The target is Arabidopsis thaliana WD repeat-containing protein 55 (WDR55): MEIDLGANAFGIDFHPSTNLVAAGLIDGHLHLYRYDSDSSLVRERKVRAHKESCRAVRFIDDGQRIVTASADCSILATDVETGAQVAHLENAHEDAVNTLINVTETTIASGDDKGCVKIWDTRQRSCSHEFNAHEDYISGMTFASDSMKLVVTSGDGTLSVCNLRTSKVQSQSEFSEDELLSVVIMKNGRKVICGTQNGTLLLYSWGFFKDCSDRFVDLAPNSVDALLKLDEDRLITGCDNGIISLVGILPNRIIQPIGSHDYPIEDLALSHDKKFLGSTAHDSMLKLWNLEEILEGSNVNSGNASGAAEDSDSDNDGMDLDNDPSKSSKGSKRKTKSKANTLNATNNFFADL

The starting binder is a nanobody: DVQLVESGGGLVQPGGSLRLSCAASGFTFKRYYVGWFRQAPGKEREFIGAISYSGGSTYYAVSEKGRFTISRDNSKNTLYLQMNSLRPEDTAVYYCAAQKRYFSGYTYEYDYWGQGTLVTVSS

Computed backbone of the complex, before any changes:
Amino acid sequence: MEIDLGANAFGIDFHPSTNLVAAGLIDGHLHLYRYDSDSSLVRERKVRAHKESCRAVRFIDDGQRIVTASADCSILATDVETGAQVAHLENAHEDAVNTLINVTETTIASGDDKGCVKIWDTRQRSCSHEFNAHEDYISGMTFASDSMKLVVTSGDGTLSVCNLRTSKVQSQSEFSEDELLSVVIMKNGRKVICGTQNGTLLLYSWGFFKDCSDRFVDLAPNSVDALLKLDEDRLITGCDNGIISLVGILPNRIIQPIGSHDYPIEDLALSHDKKFLGSTAHDSMLKLWNLEEILEGSNVNSGNASGAAEDSDSDNDGMDLDNDPSKSSKGSKRKTKSKANTLNATNNFFADL
Amino acid sequence: DVQLVESGGGLVQPGGSLRLSCAASGFTFKRYYVGWFRQAPGKEREFIGAISYSGGSTYYAVSEKGRFTISRDNSKNTLYLQMNSLRPEDTAVYYCAAQKRYFSGYTYEYDYWGQGTLVTVSS
């Protein structure tokens, strides 16, 4: 299902427990859409959040608020139910703010065009940490909650690891010979995967960040602007050729296409129940892809028995791990985004010592 | 100093072809999206198309589909625009532009601009 936003969207995020999706647009607007299983996608709200492009969006406070970041250097919090501004940090950064992620229930991280990373307490509306490890724009961030470490990628071609407990940059990689554009943690915290401008995925082993341990070069020579973890063995890539793919990691392979836009992919996100993949691109489109239907076809091997993904049935042979949002140990196939974050917290086994 | 310098403009008859070049210096060309715009007399600057870092993706304004081809040579720091089947309404000043992070048809998202080269299509 899809909708024309009327302008290009940069950021997308799903509500942690309901069927809402937020998009931040190049014209500074914040859009809020309601979707359902009937393939209905309806704009519920439009907010003039910023005067310049809205480059990132995240739900906070169990989905009661939306935080947006902008090229105007500001960060804004908007109430989901009323659309009213509840906080405005007019000079949050000295430069355009490109990225936001959730860190804990009460903290978010932001990264700007010049390599500054800040950690914000959402209740006090104050900056608790600042990291200046990078010499070019922040492109991606991901958080290892059990070790309290933020993994940051930059257009300067390096990855850094910022320790929130010590307030120090703990590690920084060597120059990778290309810009790093996107990042995810996989393999139960053992691997960090980076997308690059030339289409290579760089695989880093946790704790050994000086140089990558493996490279996946079989993707097309198109920048990997978006990475999204599906489970501990598979990720979703969004590239500047508009192609969205399911990719396996160790063994490294392209599993199948998921969808496409006619223009570069800008952002990807999963719905709270993992039924839908949301994508934005430089075509003014928001697209929701029904992953259950798409991946049901991909599980057709020798039997074609059910068409359901084996992971969705997830009574794996005593490997019903709570660190994979698609593999609930409670027998429930659904997880909220907040519970998925909690699961990551329990897998601190591979934390840097 | 950052410079983008367009060349290859001039007078051409309707139905003719022309190849524009844009030479870049003073920045790391291969790390930029680069694109072409044009401005006819009395009109606003119009997006023609853009090309990704590696040249793997090209994006054209709908109105220019099929007649114009954008390419780049990162070893020469040069952007190209091949224009075929030219019409009098293609008469404009043609600009190249660069921006670092994403494709856009919005002029305010571009960091660097050339001075332009005039293309005149008339008999």
């Amino acid at each position: 299902m899809e909708i024309d936003l009327g302008a290009n969207a940069f950021g997308i995020d799903f509500h942690p427990s309901t069927n809402l999706v937020a998009a931040g647009l190049i014209d500074g607007h914040l859009h809020l859409y309601r979707y359902d299983s009937d393939s209905s996608l309806v704009r519920e709200r439009k907010v003039r959040a910023h005067k310049e492009s809205c480059r990132a969006v995240r739900f906070i406070d169990d989905g009661q608020r939306i935080v947006t970041a902008s090229a105007d250097c500001s960060i804004l919090a908007t109430d989901v139910e009323t659309g009213a501004q509840v906080a405005h940090l007019e000079n949050a950064h000295e430069d355009a703010v490109n990225t936001l992620i959730n860190v804990t229930e009460t903290t978010i991280a932001s990264g700007d065009d010049k390599g500054c990373v800040k950690i914000w307490d959402t209740r006090q509306r104050s900056c608790s940490h600042e990291f200046n490890a990078h010499e070019d724009y922040i492109s991606g961030m991901t958080f290892a909650s059990d070790s309290m470490k933020l993994v940051v990628t930059s257009g300067d071609g390096t990855l850094s690891v910022c320790n929130l407990r010590t307030s120090k940059v703990q590690s920084q990689s060597e120059f990778s010979e290309d810009e790093l554009l996107s990042v995810v943690i996989m393999k139960n915290g053992r691997k960090v995967i980076c997308g690059t401008q030339n289409g290579t995925l760089l695989l880093y082993s946790w704790g050994f960040f000086k140089d990558c341990s493996d490279r996946f070069v079989d993707l097309a020579p198109n920048s990997v602007d978006a990475l999204l973890k599906l489970d501990e063995d598979r990720l979703i890539t969004g590239c500047d050729n508009g192609i969205i793919s399911l990719v396996g990691i160790l063994p490294n392979r392209i599993i199948q296409p998921i969808g496409s836009h006619d223009y570069p992919i800008e952002d990807l996100a999963l719905s709270h129940d993992k039924k839908f993949l949301g994508s934005t691109a430089h075509d003014s489109m928001l697209k929701l892809w029904n992953l259950e239907e798409i991946l049901e076809g991909s599980n057709v091997n020798s039997g074609n028995a059910s068409g359901a993904a084996e992971d969705s049935d997830s009574d794996n042979d005593g490997m019903d791990l709570d660190n994979d949002p698609s593999k609930s140990s409670k027998g429930s196939k659904r997880k909220t985004k907040s519970k998925a974050n909690t699961l990551n917290a329990t897998n601190n086994f591979f934390a840097d010592l | 100093d950052v410079q983008l310098v367009e060349s290859g403009g001039g007078l051409v008859q309707p139905g003719g072809s022309l190849r524009l070049s844009c030479a870049a210096s003073g920045f790391t060309f291969k790390r930029y999206y680069v694109g072409w715009f044009r401005q006819a007399p009395g009109k606003e600057r119009e997006f023609i198309g853009a090309i990704s870092y590696s040249g793997g993706s090209t994006y054209y304004a709908v109105s220019e589909k099929g007649r114009f081809t954008i390419s780049r040579d990162n070893s020469k720091n040069t952007l190209y625009l091949q224009m075929n089947s030219l019409r009098p309404e293609d008469t404009a000043v043609y600009y190249c532009a660069a921006q670092k992070r994403y494709f856009s048809g919005y002029t305010y998202e571009y960091d660097y601009w050339g001075q332009g080269t005039l293309v005149t299509v008339s008999s």

The site on WDR55 is made mostly of loops. It offers acidic residues (D113, D136, E179, D240), nonpolar and ring-bearing ones (F10, I26, Y137, Y263, P264, H282), polar ones (N8, Q197, N222) and the basic R55.

All structures and outcomes here are computed rather than measured, with each effect inferred by comparing predicted interfaces. Numbering runs sequentially along each chain and follows no antibody scheme. Mutations are always in the binder. The starting nanobody, which has no reliably predicted placement on the target, is the first lead.

Would Y59L+R101M tighten or loosen the predicted grip on the target? Neither, likely: the candidate fares as poorly as the start, which remains the lead. Leucine replaces an aromatic ring in CDR2, and methionine removes a positive charge from CDR3. Neither design docks convincingly, so there are no dependable contacts to compare.

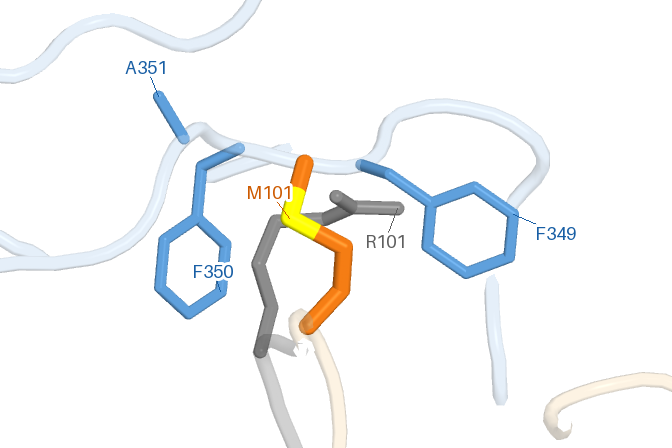
R101M near target F349, F350 and A351, with the old binder laid onto the new pose, the old side chain gray, the new one orange and target residues blue. Only one of the repeated predictions is pictured each time, with dashes for its possible hydrogen bonds; a bond that most other predictions lack is treated as absent in the text.

Is the modelled effect of K30S+Y33R+Y53W on affinity enhancing, neutral or detrimental? Neutral, and the start is kept. The mutations move a positive charge along CDR1 and enlarge a ring in CDR2, but the binder's placement stays too uncertain to interpret.

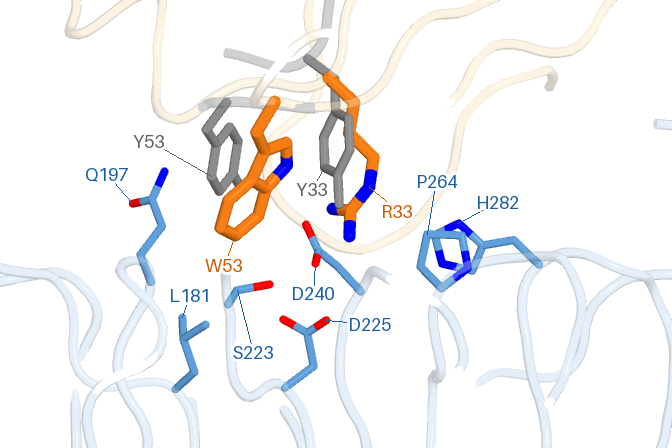
Y53W and Y33R, with target residues including Q197, D225, D240 and P264.

Does K30S+S57R help or hurt predicted binding? Neither, so the lead is unchanged. CDR1 loses a lysine while CDR2 gains an arginine, leaving the net charge the same. Again, no trustworthy binding mode emerges.

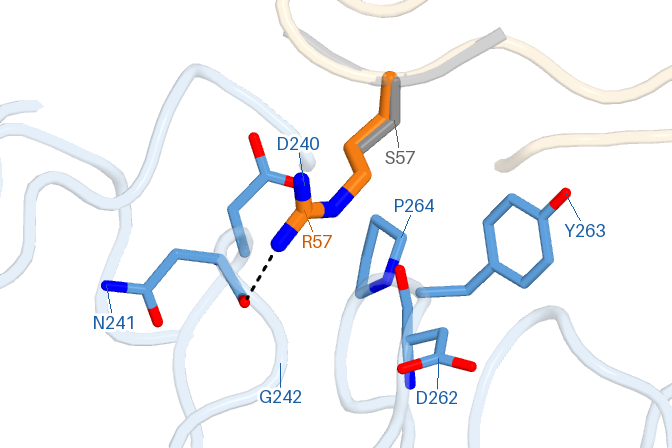
S57R near target D240, N241, D262 and Y263, with the old binder laid onto the new pose.

Can K30S+Y53R out-bind the current lead in the prediction? Yes, it can, and both mutations are carried forward. Arginine in place of a CDR2 tyrosine may suit this acidic site, but the placement is still unreliable, so contacts cannot explain the gain. K30S brings no benefit in its earlier combinations, which points toward Y53R without isolating it.

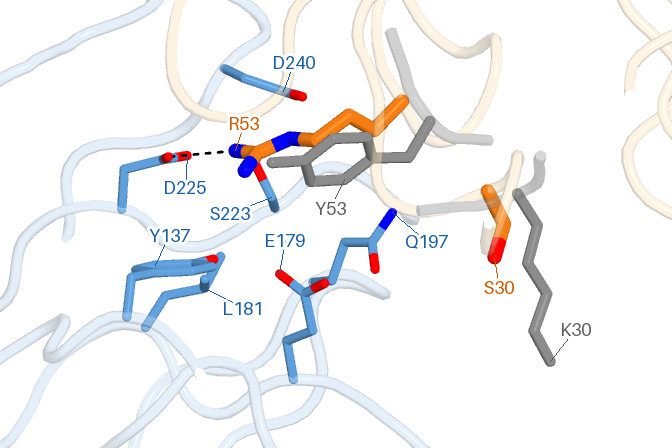
Y53R and K30S, with target residues including E179, Q197, S223 and D225.

Would S54T+K100R tighten or loosen the modelled grip? Tighten it greatly, making this candidate the lead. Where there was no dependable pose, there is now a confident one. In CDR3, R100 forms salt bridges with target D136 and E179 and lies against target Y137. In CDR2, T54 rests on target Q197 and hydrogen-bonds to the backbone of target P221.

Lysine and arginine carry the same charge, but arginine's broad, flat tip is better shaped to span carboxylates beside an aromatic ring. Threonine keeps serine's hydroxyl and adds a methyl group for packing. Either change, or both, could account for the gain.

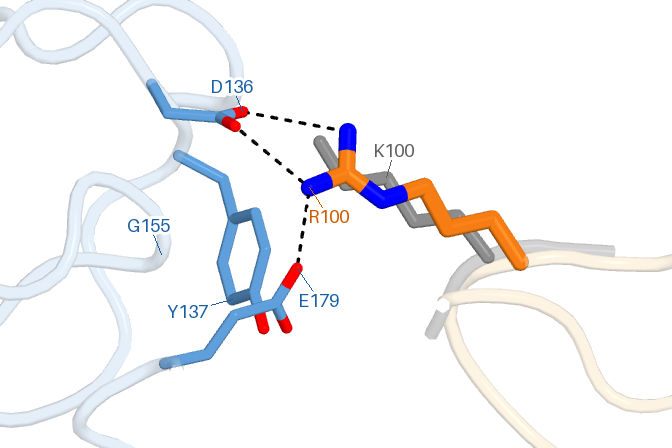
K100R with target D136, Y137, G155 and E179.

How should R53Y+T54S be classed for predicted affinity: enhancing, neutral or detrimental? Strongly detrimental, so the lead stands. In the lead, R53 forms a salt bridge with target D225, hydrogen-bonds to target S223 and, like T54, leans on target Q197. Restoring the original residues makes the pose uncertain again. R100 is still present, so it apparently cannot hold the binder in place without support from CDR2.

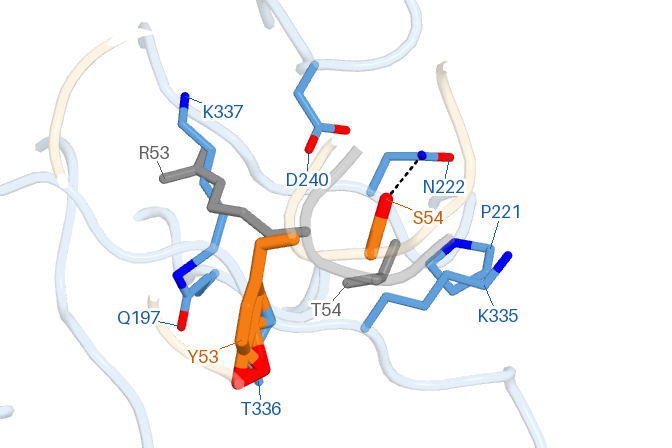
R53Y and T54S, with target residues including Q197, P221, N222 and D240.

Does Y33H help or hurt computed binding? It hurts badly and is dropped. Y33 in CDR1 hydrogen-bonds to target D240, whereas with histidine the whole binder lacks a reliable placement. The smaller, more polar ring probably cannot reach or cover this part of the target as well.

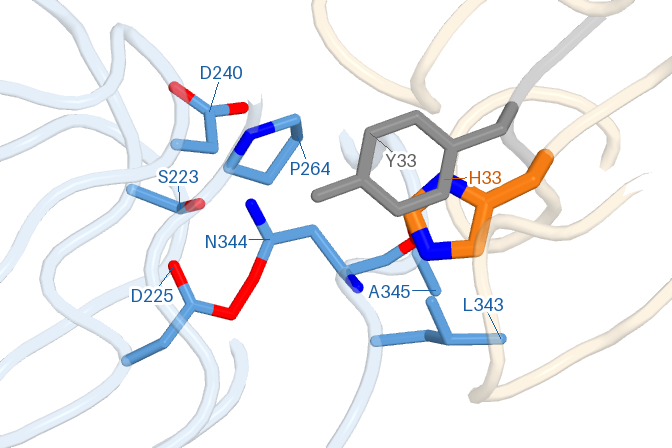
Y33H with target residues including S223, D225, D240 and P264.

Is R101W+Y102L expected to out-bind the current lead? No, it falls far short and is set aside. In CDR3, R101 forms a salt bridge with target D113 and lies against Y137, although it sits close to the target's like-charged R55. W101 touches target F10, R55 and Y137 but cannot form that bridge. L102 keeps the tyrosine's contacts with target F10, I26 and H282 and adds E266.

Elsewhere some contacts appear, but binder S30 and Y33 lose their hydrogen bonds to target Q197 and D240, respectively. Extra nonpolar packing seems a poor exchange for these polar links, though neither mutation can be blamed alone.

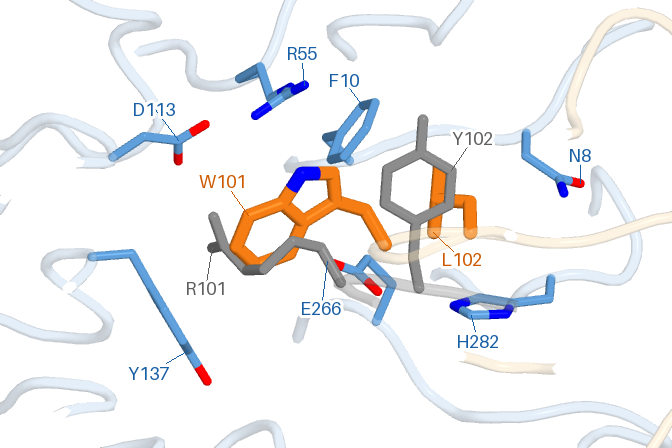
Y102L and R101W, with target residues including F10, R55, D113 and Y137.

Would G35S+S104I+T107P tighten or loosen the predicted hold? Tighten it, and all three join the lead. S104 in CDR3 only grazes target N8, while I104 nestles against target Y263, P264 and H282 and hydrogen-bonds to H282 through its own backbone. The pose shifts: binder Y102 leaves target H282 and gains hydrogen bonds to target R55 and D113, and binder R101 no longer crowds R55.

A hydrophobic side chain meeting a patch of rings is the most visible explanation. Positions 35 and 107 make no lasting target contact before or after, but they may help by shaping the loops.

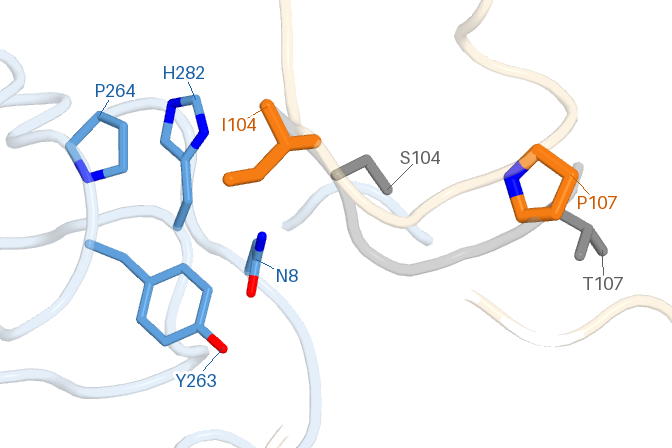
S104I and T107P with target N8, Y263, P264 and H282.

Is R31N+I104S+Y106F+E109F enhancing, neutral or detrimental for modelled affinity? Severely detrimental, and none of it is kept. S104 gives up isoleucine's patch and merely brushes target N8 and I26. F106 loses the tyrosine's packing against those same residues, while position 109 still touches I26. In CDR1, N31 hydrogen-bonds to target E179 and Q197, where arginine had packed.

As the pose moves, binder R101 trades target D113 for D225 and E266, and binder Y102 leaves target F10. New salt bridges apparently do not make up for the disrupted CDR3 fit, although each mutation's share is unknown.

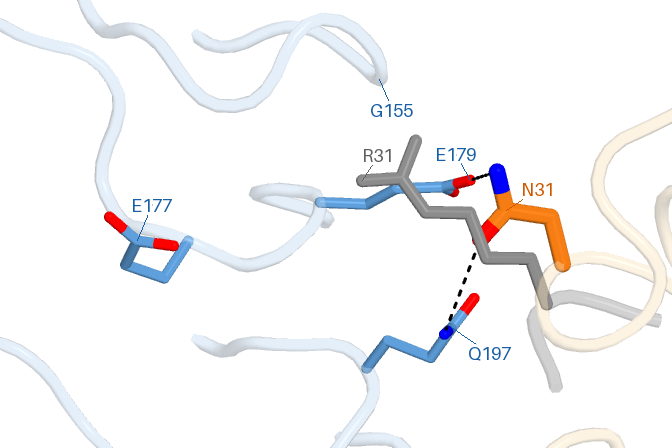
R31N with target G155, E177, E179 and Q197.

Does R31K+Y33W+K65E+Y108S+E109Y help or hurt predicted binding? It helps slightly, and the candidate becomes the lead. W33 loses tyrosine's hydrogen bond to target D240 but still covers D240 and P264. Together with Y33H, this suggests that a large ring matters more here than that bond.

K31 only skims the target where arginine had packed, S108 lets go of target I26, and Y109 touches I26 as glutamate did. Framework position 65 stays out of steady contact. The pose shifts, and since the contact changes are mostly losses, they do not explain the small gain.

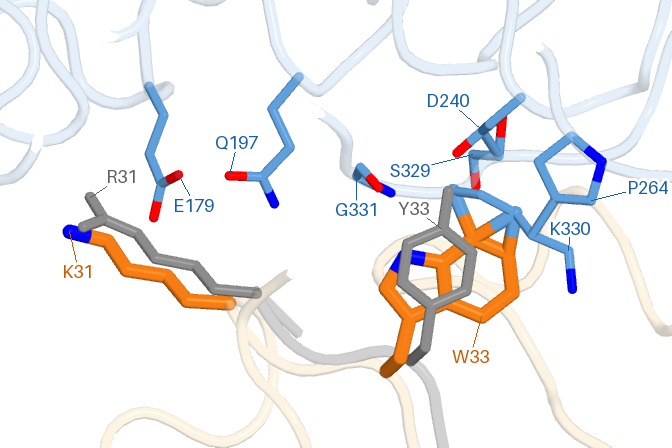
Y33W and R31K, with target residues including E179, Q197, D240 and P264.

Can I104H out-bind the current lead in the model? No, it falls short by a wide margin, so isoleucine stays. H104 still touches target Y263 and makes hydrogen bonds to it and to target N8, but it loses isoleucine's hold on H282. In the shifted pose CDR2 gains hydrogen bonds, while binder R101 slips off target Y137 and binder Y102 off target F10 and R55. The polar ring seems to seat CDR3 differently, at its neighbours' expense.

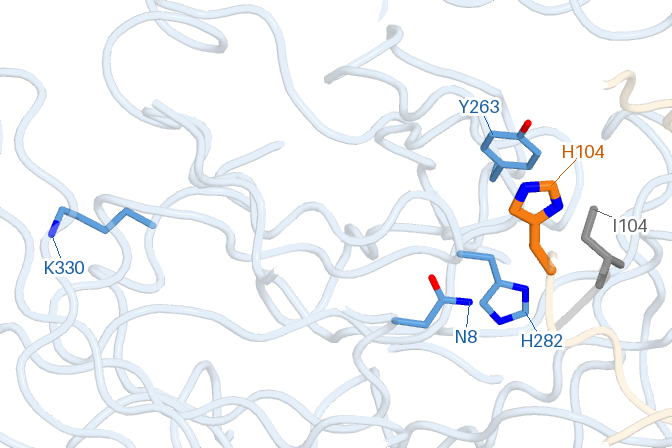
I104H with target N8, Y263, H282 and K330.

Would V62D+E65K+S108D tighten or loosen the computed grip? Neither, likely, and the lead is retained. Framework positions 62 and 65 and CDR3 position 108 have no persistent target contact in either design, which may be why their charges matter little. Binder K31 gains a hydrogen bond to the backbone of target E177, and binder R53 a salt bridge with target D240, without evident benefit.

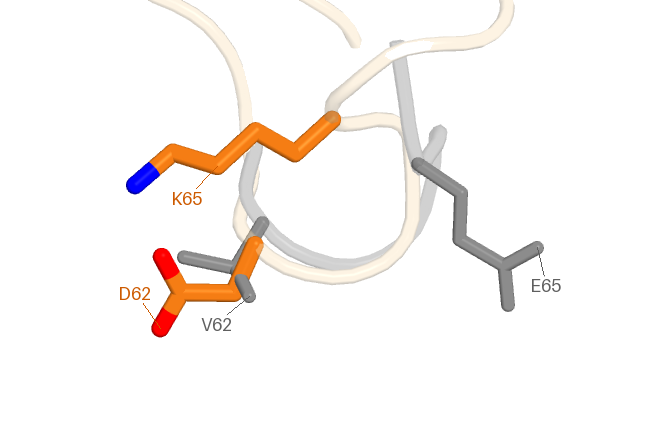
V62D and E65K, with no target residue near enough to be drawn.

Is the predicted effect of I104Y on affinity enhancing, neutral or detrimental? Highly detrimental, so the lead keeps I104. Instead of lying against target Y263 and H282, the tyrosine contacts target F10, I26 and R55, hydrogen-bonding to R55. In the lead, binder Y102 and F103 occupy that surface.

The pose changes, and despite new contacts elsewhere, binder W33, T54 and S57 lose their links to target D240, P221 and N222, respectively. With serine and histidine also faring poorly, position 104 appears to need a compact, nonpolar side chain.

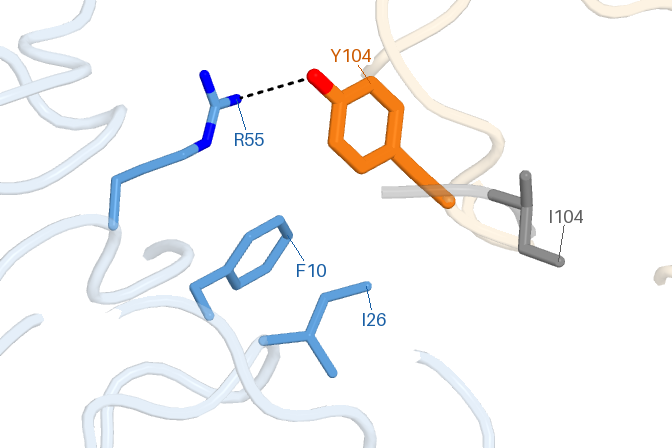
I104Y with target F10, I26 and R55, the old binder laid onto the new pose.

Does V62D+E65K+S108E help or hurt expected binding? Neither, and it is not adopted. Glutamate reaches further than the aspartate tried at position 108, yet all three positions still lack steady contact with the target.

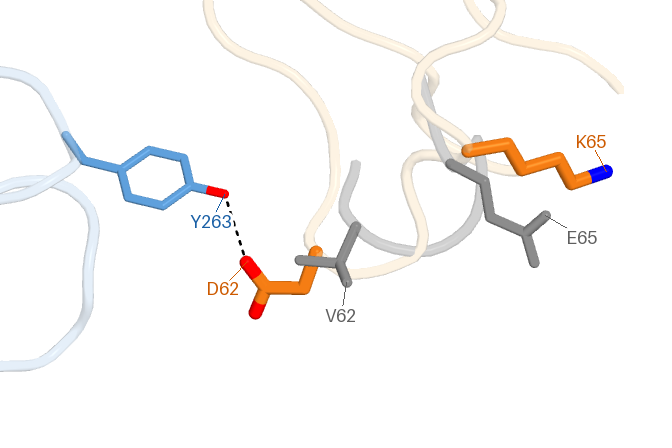
E65K and V62D with target Y263.

The best design overall is the lead established by R31K+Y33W+K65E+Y108S+E109Y, which also carries K30S, G35S, Y53R, S54T, K100R, S104I and T107P. It has a confidently modelled interface and is predicted to bind far better than the start.

Its sequence is: DVQLVESGGGLVQPGGSLRLSCAASGFTFSKYWVSWFRQAPGKEREFIGAISRTGGSTYYAVSEEGRFTISRDNSKNTLYLQMNSLRPEDTAVYYCAAQRRYFIGYPSYYDYWGQGTLVTVSS

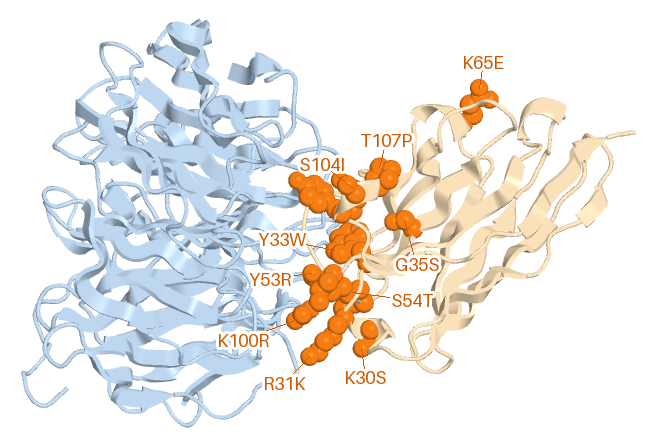
The whole final complex, with the target pale blue, the binder pale orange and side chains that differ from the start as orange spheres.

Against WDR55, the predictions favor a CDR3 that combines positive charge with close packing. Arginines at binder positions 100 and 101 pair with the target's D136, E179 and D113 and rest on its Y137. Binder Y102 hydrogen-bonds to target R55 and D113, and together with F103, Y106 and Y109 it covers the target's F10 and I26. Position 104 does best with a branched, nonpolar isoleucine against target Y263 and H282.

The favored support from the other loops is a large aromatic at position 33, over target D240 and P264, and the pair R53 and T54 beside target Q197 and P221. Binder S30, S57 and Y59 add hydrogen bonds, though their individual worth is untested.

The predictions argue against histidine at 33, a small polar or aromatic residue at 104, reverting 53 and 54 together, and replacing R101 and Y102 together with hydrophobic residues. They show little to gain from the charge changes tried at 62, 65 and 108.